Interviewer: What is the target, and where is the site?

Designer: It is a NUDIX hydrolase from Cyanobacteriota, and the site spans a glutamate-rich helix and neighboring strands and loops. All structures and outcomes here are computed predictions, untested by experiment.

Interviewer: The target sequence is: MNNQAVEAEIKRAVSIAILHSDGKFLMQLRDDIPGIAYPGHWGFFGGHVEPGESPEEAMERELFEEISYIPPTITKFGEYEDSQVIRHVYHAPLIVDLQELVLQEGWDMGLLTLEDIRRGSCFSQKAGKEQPLGRPHQQILLDFIKK

The starting minibinder, 94 residues long, is: GEEARRARLLPQIRAAQADADFYRKIRAGIKKKIVALPRAGDNSGAAQALLRTLQAQHFAINAQYRKYKRRYFKLVRKLNGLPDLDIDPNLVYF

The two are predicted to dock like this:
């Protein structure tokens, strides 16, 4: 076994989902834990593309893992890349009420409005206050809204 | 030394991966059953009851999968001399 086979952080590809309902967007509030990226920030559901998996397969798996959601369709929106990560961005309709979802990862989830997205923050019931929207994901949402 | 650390950790890493793989396969089976459920019409009562059962099974199996995936991640970091980080690997990137 070589170091690359056991390295935990080497995968740089992620799949993330814009989940939309009636002009609002379902997002996850990340745990407020030291050592993670963007603690306590709103962001998309998603995660690593695993070996042998397409970015689309990863998106379907992550939505099922994180909130037990199987969308009726998933559509590619684009790719966003920085020095650490390439993001395969999808969008899909949210066709169930929040009460039908089970949050299995993260601190909170919520439907963000266009105004929340433009402001870059949204109130969290679990945090008891306004929490910031992660800038890379905010930019993706702003791009998506313009189309 | 490094040889002793690898000899101690590699079996634990392999075990954690094997346990995670076991639960991942069970979870995939649950997903197939959920995908196969009818979606519409007045057959919803029995289908909804089955859906709720499968979702509960998914929640329990996913918790086991996440447990061993976190253990794998933590052990791999230890093997590589990285600081301890007991979290879901997906939280490392945004």
């Amino acid at each position: 076994m070589n170091n690359q086979a056991v390295e935990a952080e080497i995968k740089r590809a992620v799949s993330i989902a814009i989940l939309h309902s009636d002009g609002k967007f379902l997002m996850q509030l990340r745990d407020d834990i030291p050592g993670i990226a963007y603690p306590g920030h709103w962001g998309f559901f998603g995660g690593h593309v695993e070996p042998g998996e397409s970015p689309e397969e990863a998106m379907e798996r992550e939505l099922f893992e994180e909130i037990s959601y199987i969308p009726p369709t998933i559509t590619k929106f684009g790719e966003y890349e920085d020095s650490q990560v390439i993001r395969h961005v999808y969008h899909a309709p949210l066709i169930v009420d929040l009460q039908e979802l089970v949050l299995q990862e993260g601190w909170d989830m919520g439907l963000l409005t266009l105004e929340d997205i433009r402001r870059g923050s949204c109130f969290s019931q679990k945090a008891g206050k306004e929490q910031p929207l992660g800038r890379p994901h905010q930019q993706i949402l702003l791009d998506f809204i313009k189309k | 030394g490094e040889e002793a650390r690898r000899a101690r950790l590699l079996p634990q890493i392999r075990a954690a991966q094997a346990d995670a793989d076991f639960y991942r396969k069970i979870r995939a089976g649950i997903k197939k059953k959920i995908v196969a459920l009818p979606r519409a019409g007045d057959n919803s009562g029995a289908a909804q009851a089955l859906l709720r059962t499968l979702q509960a099974q998914h929640f329990a199996i996913n918790a086991q999968y996440r447990k061993y995936k976190r253990r794998y991640f933590k052990l791999v970091r230890k093997l590589n001399g990285l600081p301890d980080l007991d979290i879901d690997p997906n939280l490392v990137y945004f």

How does a mutant with N62->Y, F73->E and P89->L compare?

Designer: Computed binding goes down. Binder positions 62 and 73 lie in helix 2, and 89 in a loop. Neither design can be placed reliably on the target, so contacts offer no explanation. The start remains the running best.

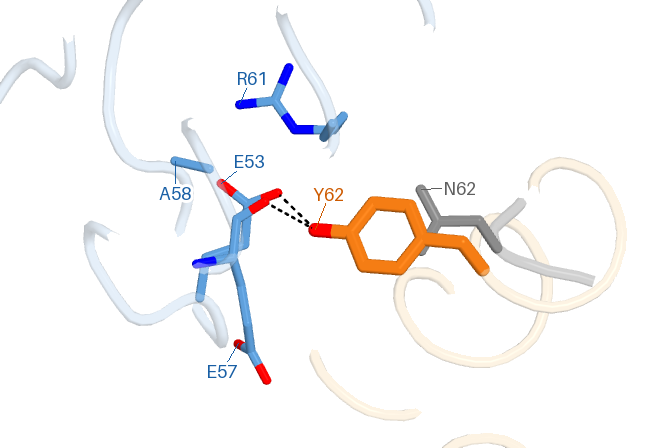
N62->Y near target E53, E57, A58 and R61, with the old binder laid onto the new pose, the old side chain gray, the new orange and target residues blue. Dashes in these pictures mark polar contacts in a single prediction; the discussion ignores those that don't recur across predictions.

Interviewer: What about R14->L with N62->L?

Designer: The pair is predicted to be advantageous and becomes the running best. The binder now takes a defined position, with its L62 against target E65, plausibly along the glutamate's nonpolar stem. L14, in binder helix 1, makes no lasting contact, though this mutant alone cannot separate the two mutations.

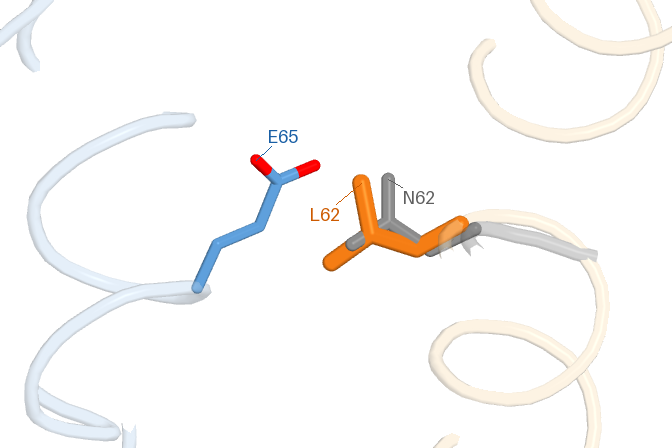
N62->L beside target E65, with the old binder laid onto the new pose.

Interviewer: And adding R6->H and L10->K?

Designer: Computed binding is about level, so neither is kept. Both helix 1 positions lack a steady target partner before and after. Elsewhere, binder K31 loses its contact with target R61, at no evident cost.

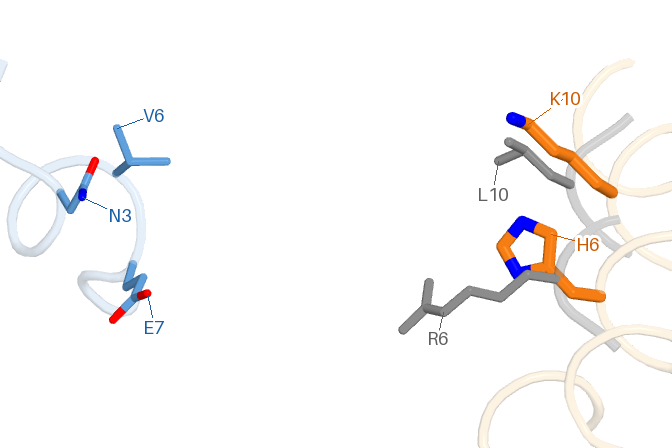
L10->K and R6->H with target N3, V6 and E7.

Interviewer: What happens with H58->W and F94->L?

Designer: The modelled interaction gets far weaker, and the binder's placement becomes uncertain. In the running best, H58 in helix 2 rests against target F64 and E65 and hydrogen-bonds to E65. The binder's terminal F94 lies against target R30 and H137, with a backbone hydrogen bond to target R87. Tryptophan may be too bulky, or leucine too small; either could be responsible.

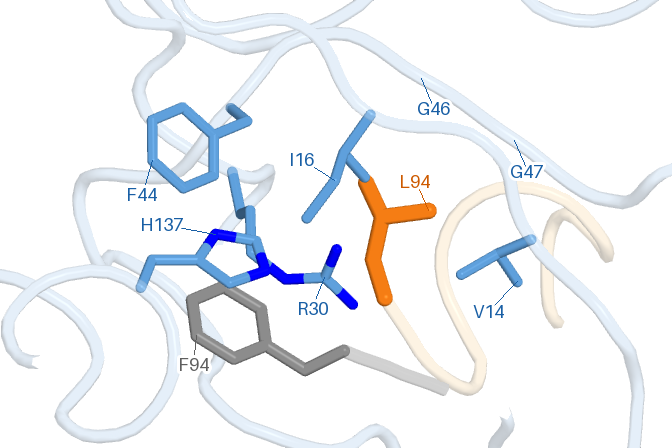
F94->L among target V14, I16, R30, F44, G46, G47 and H137.

Interviewer: And F94->Q by itself?

Designer: That is predicted to be severely damaging, again leaving no reliable pose. This time position 94 is isolated. I infer that target R30 and H137, both with flat side-chain groups, suit an aromatic ring much better than a flexible polar amide.

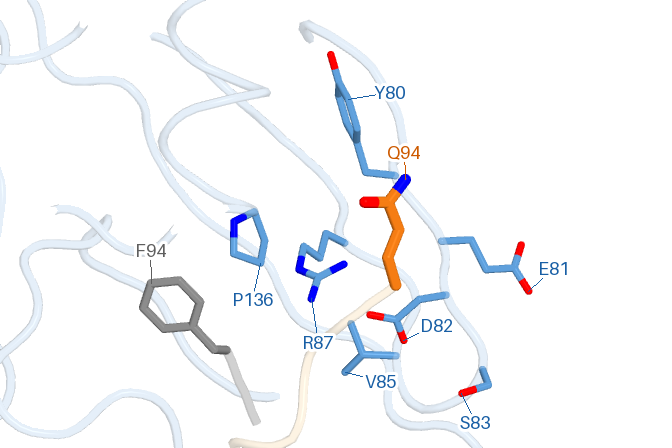
F94->Q laid onto the earlier design's pose, with target Y80, E81, D82, S83, V85, R87 and P136.

Interviewer: How does K31->F fare?

Designer: Computed binding goes up sharply, making this the running best. The lysine in binder helix 1 touches only target R61, whereas phenylalanine spreads across target E60, R61 and F64. The ring probably covers the carbon stems of the charged residues while meeting an aromatic partner.

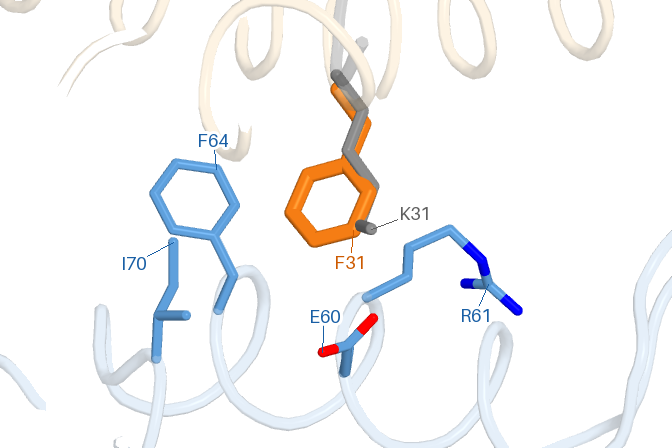
K31->F with target E60, R61, F64 and I70.

Interviewer: What does R27->M do?

Designer: It is computed to be strongly unfavorable. R27, in binder helix 1, forms salt bridges with target E50 and E65, despite sitting near the positive target R61. Methionine only grazes R61 and E65. Losing both bridges apparently costs much more than relieving the repulsion gains.

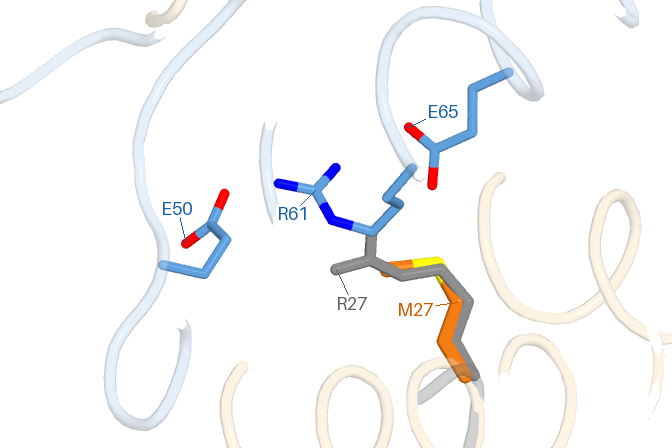
R27->M with target E50, R61 and E65.

Interviewer: Suppose L14->R, P38->V and Y65->V come together?

Designer: They are predicted to be tolerated, without gain, and are not carried forward. Binder position 14 still has no steady partner. V38 in helix 1 gains a contact with target I70, while shrinking Y65 in helix 2 removes one with target E50. Binder K69 now forms a salt bridge with that glutamate, and binder R39 hydrogen-bonds to the backbone of target P71, but binder L85 and N90 stop packing against target G35 and H48. Gains and losses may cancel.

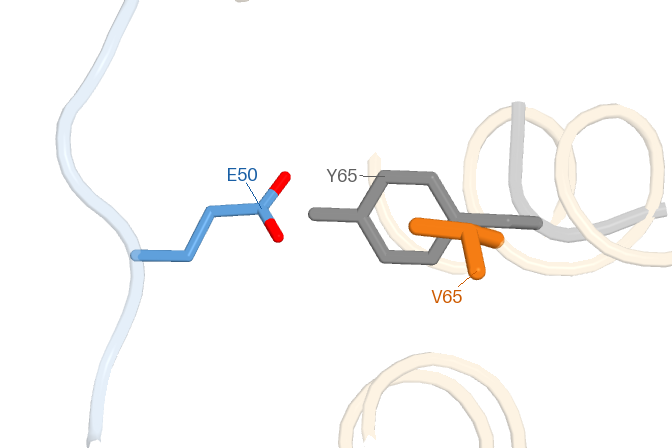
Y65->V beside target E50.

Interviewer: What about Q55->T?

Designer: The modelled interaction hardly changes, and the running best stands. Both glutamine and threonine at this helix 2 position lean on target F64, so the shorter side chain seems sufficient.

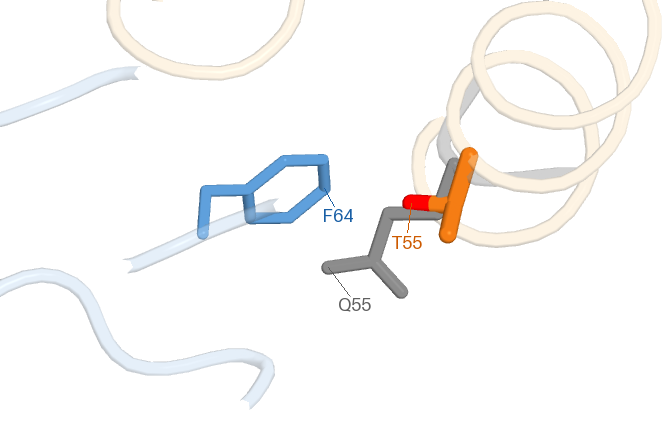
Q55->T beside target F64.

Interviewer: And R66->M with Y93->F?

Designer: This mutant is neither superior nor inferior by the score, and is set aside. Methionine in helix 2 gives up a salt bridge to target E105, and binder Y65 loses touch with target E50. In the binder's tail loop, F93 keeps tyrosine's contacts with target R12, H48 and V85, and adds a backbone hydrogen bond to target R30. The ring may matter more than the hydroxyl.

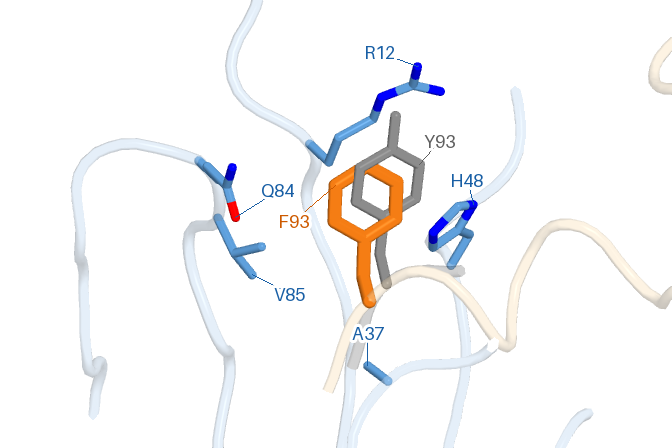
Y93->F with target R12, A37, H48, Q84 and V85.

Interviewer: How do R27->E and L91->M fare?

Designer: Computed binding goes down steeply. In the tail, M91 preserves leucine's packing against target I36 and its backbone hydrogen bonds to target R30 and A37. Binder E27, however, loses both salt bridges and puts a negative charge near target E65. Binder R24 shifts from target P51 to a salt bridge with target E50, close to the like-charged R61, among other rearrangements. Given R27->M, charge reversal is the likelier cause, though it is not isolated.

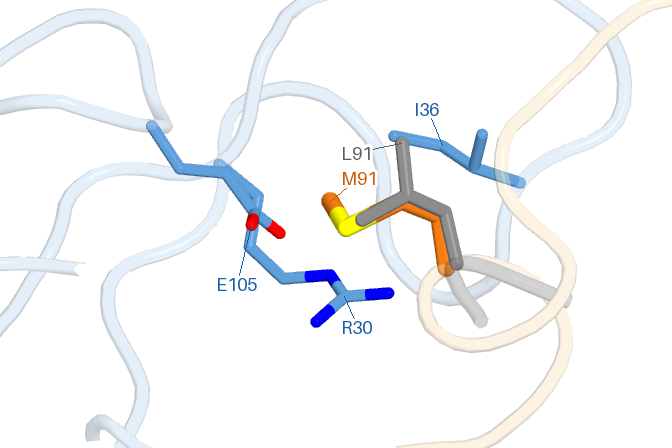
L91->M with target R30, I36 and E105.

Interviewer: What does L14->R do alone?

Designer: It is predicted to be tolerated, with no benefit, so leucine stays. Neither side chain holds onto the target. That suggests N62->L supplies the earlier gain, although the background now includes binder F31.

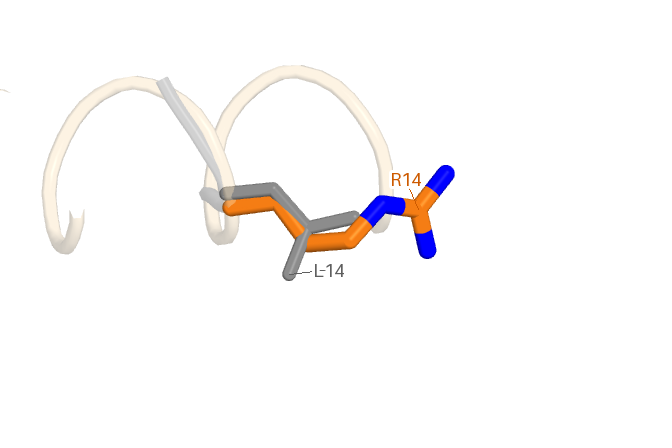
L14->R, with no target residue close enough to draw.

Interviewer: And P38->V alone?

Designer: Computed binding holds about steady, leaving the running best unchanged. Valine reaches target I70, which proline does not, and binder V76 meets target E7. These added contacts bring no clear advantage.

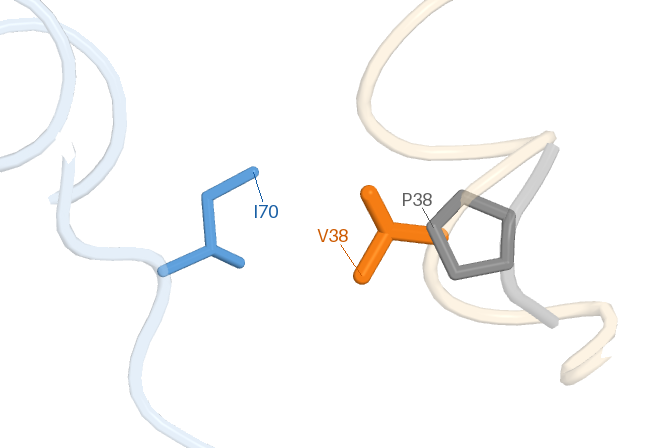
P38->V beside target I70.

Interviewer: What if P38->V and Q55->T are combined with Y72->E?

Designer: The modelled interaction gets stronger, and all three enter the running best. Binder V38 meets target I70, and T55 stays against target F64. In helix 2, Y72 only brushes target E7, and its replacement has no steady partner. The first two mutations are neutral singly, but Y72->E never appears alone, so the gain could come from it or from the combination. The contacts do not settle this.

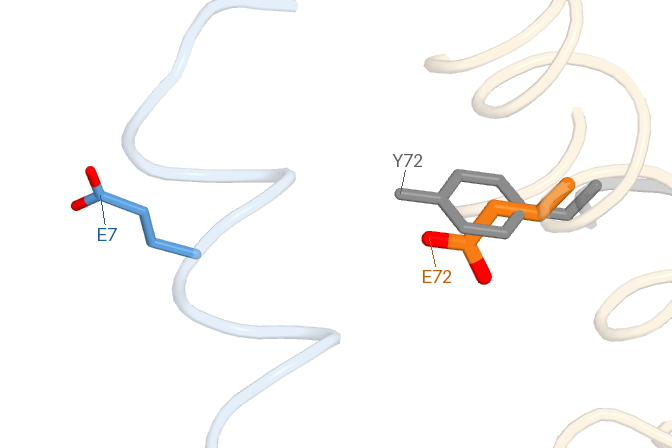
Y72->E near target E7.

Interviewer: How about N90->A?

Designer: It comes out about even by the score and is not kept. N90, in the binder's tail, packs against target H48 and makes hydrogen bonds with it, including to its backbone. Alanine scarcely reaches H48, so those bonds seem to add little, perhaps because they merely replace bonds to water.

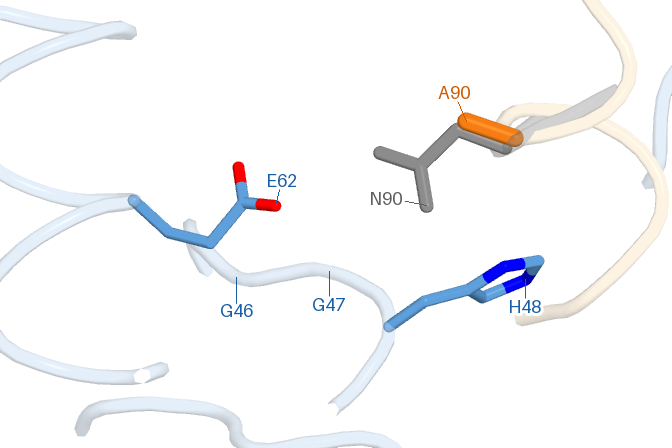
N90->A with target G46, G47, H48 and E62.

Interviewer: And F31->T, N80->W and N90->Y together?

Designer: That mutant is inferior by the score. Binder T31 retains target R61 but loses E60 and F64, while binder V35 picks up target E60 and I70, and binder R39 also meets I70. Position 80 in helix 2 has no steady contact either way. Binder Y90 touches target H48 without the hydrogen bonds. Losing the ring at 31 is a plausible cause, but the mutations are not separated.

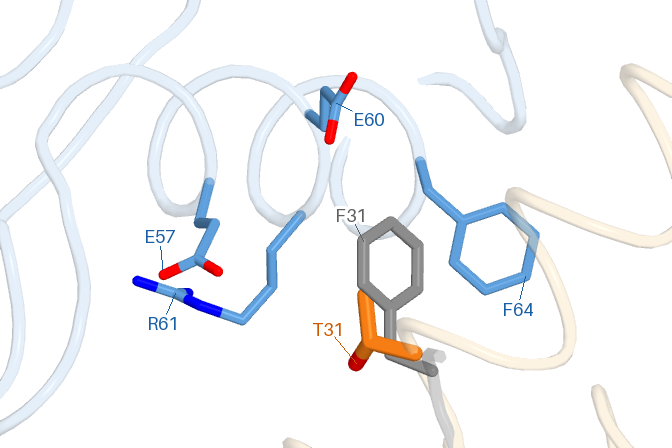
F31->T with target E57, E60, R61 and F64.

Interviewer: Which design is best overall?

Designer: The one carrying R14->L, K31->F, P38->V, Q55->T, N62->L and Y72->E. Its computed binding is far above the start's, and its interface is confidently predicted. Its sequence is: GEEARRARLLPQILAAQADADFYRKIRAGIFKKIVALVRAGDNSGAAQALLRTLTAQHFAILAQYRKYKRREFKLVRKLNGLPDLDIDPNLVYF

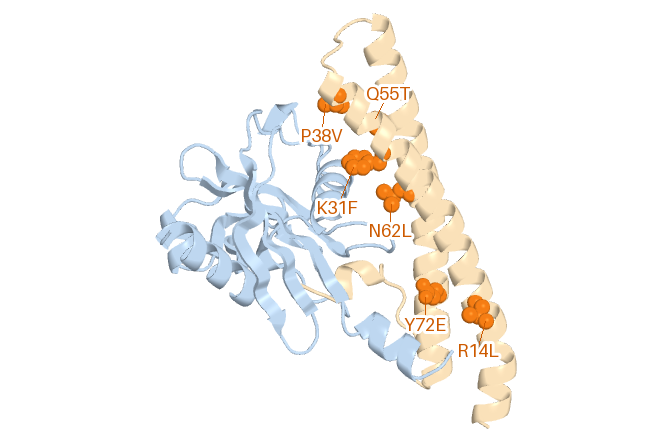
The whole final complex, with the target pale blue, the binder pale orange and side chains that differ from the start as orange spheres.

Interviewer: So what does this target want from a binder?

Designer: The predictions favor two anchoring regions. At the target's acidic helix, they favor arginine at binder position 27, bridging target E50 and E65, and phenylalanine at 31, covering target E60, R61 and F64. Leucine at binder position 62 probably helps against E65. Binder I34, T55, H58 and F59 surround target F64, though their individual contributions are unresolved.

In the tail, they favor phenylalanine at 94, which in the final model nestles among target R30, Y38, G43, G134, P136 and H137. Beside it, binder position 93 accepts either ring tried, and 91 supplies backbone hydrogen bonds.

Binder positions 14 and 55 look more permissive, and 90 accepts alanine. The predictions argue against removing or reversing the positive charge at 27 and against giving up the aromatic rings at 31 and 94.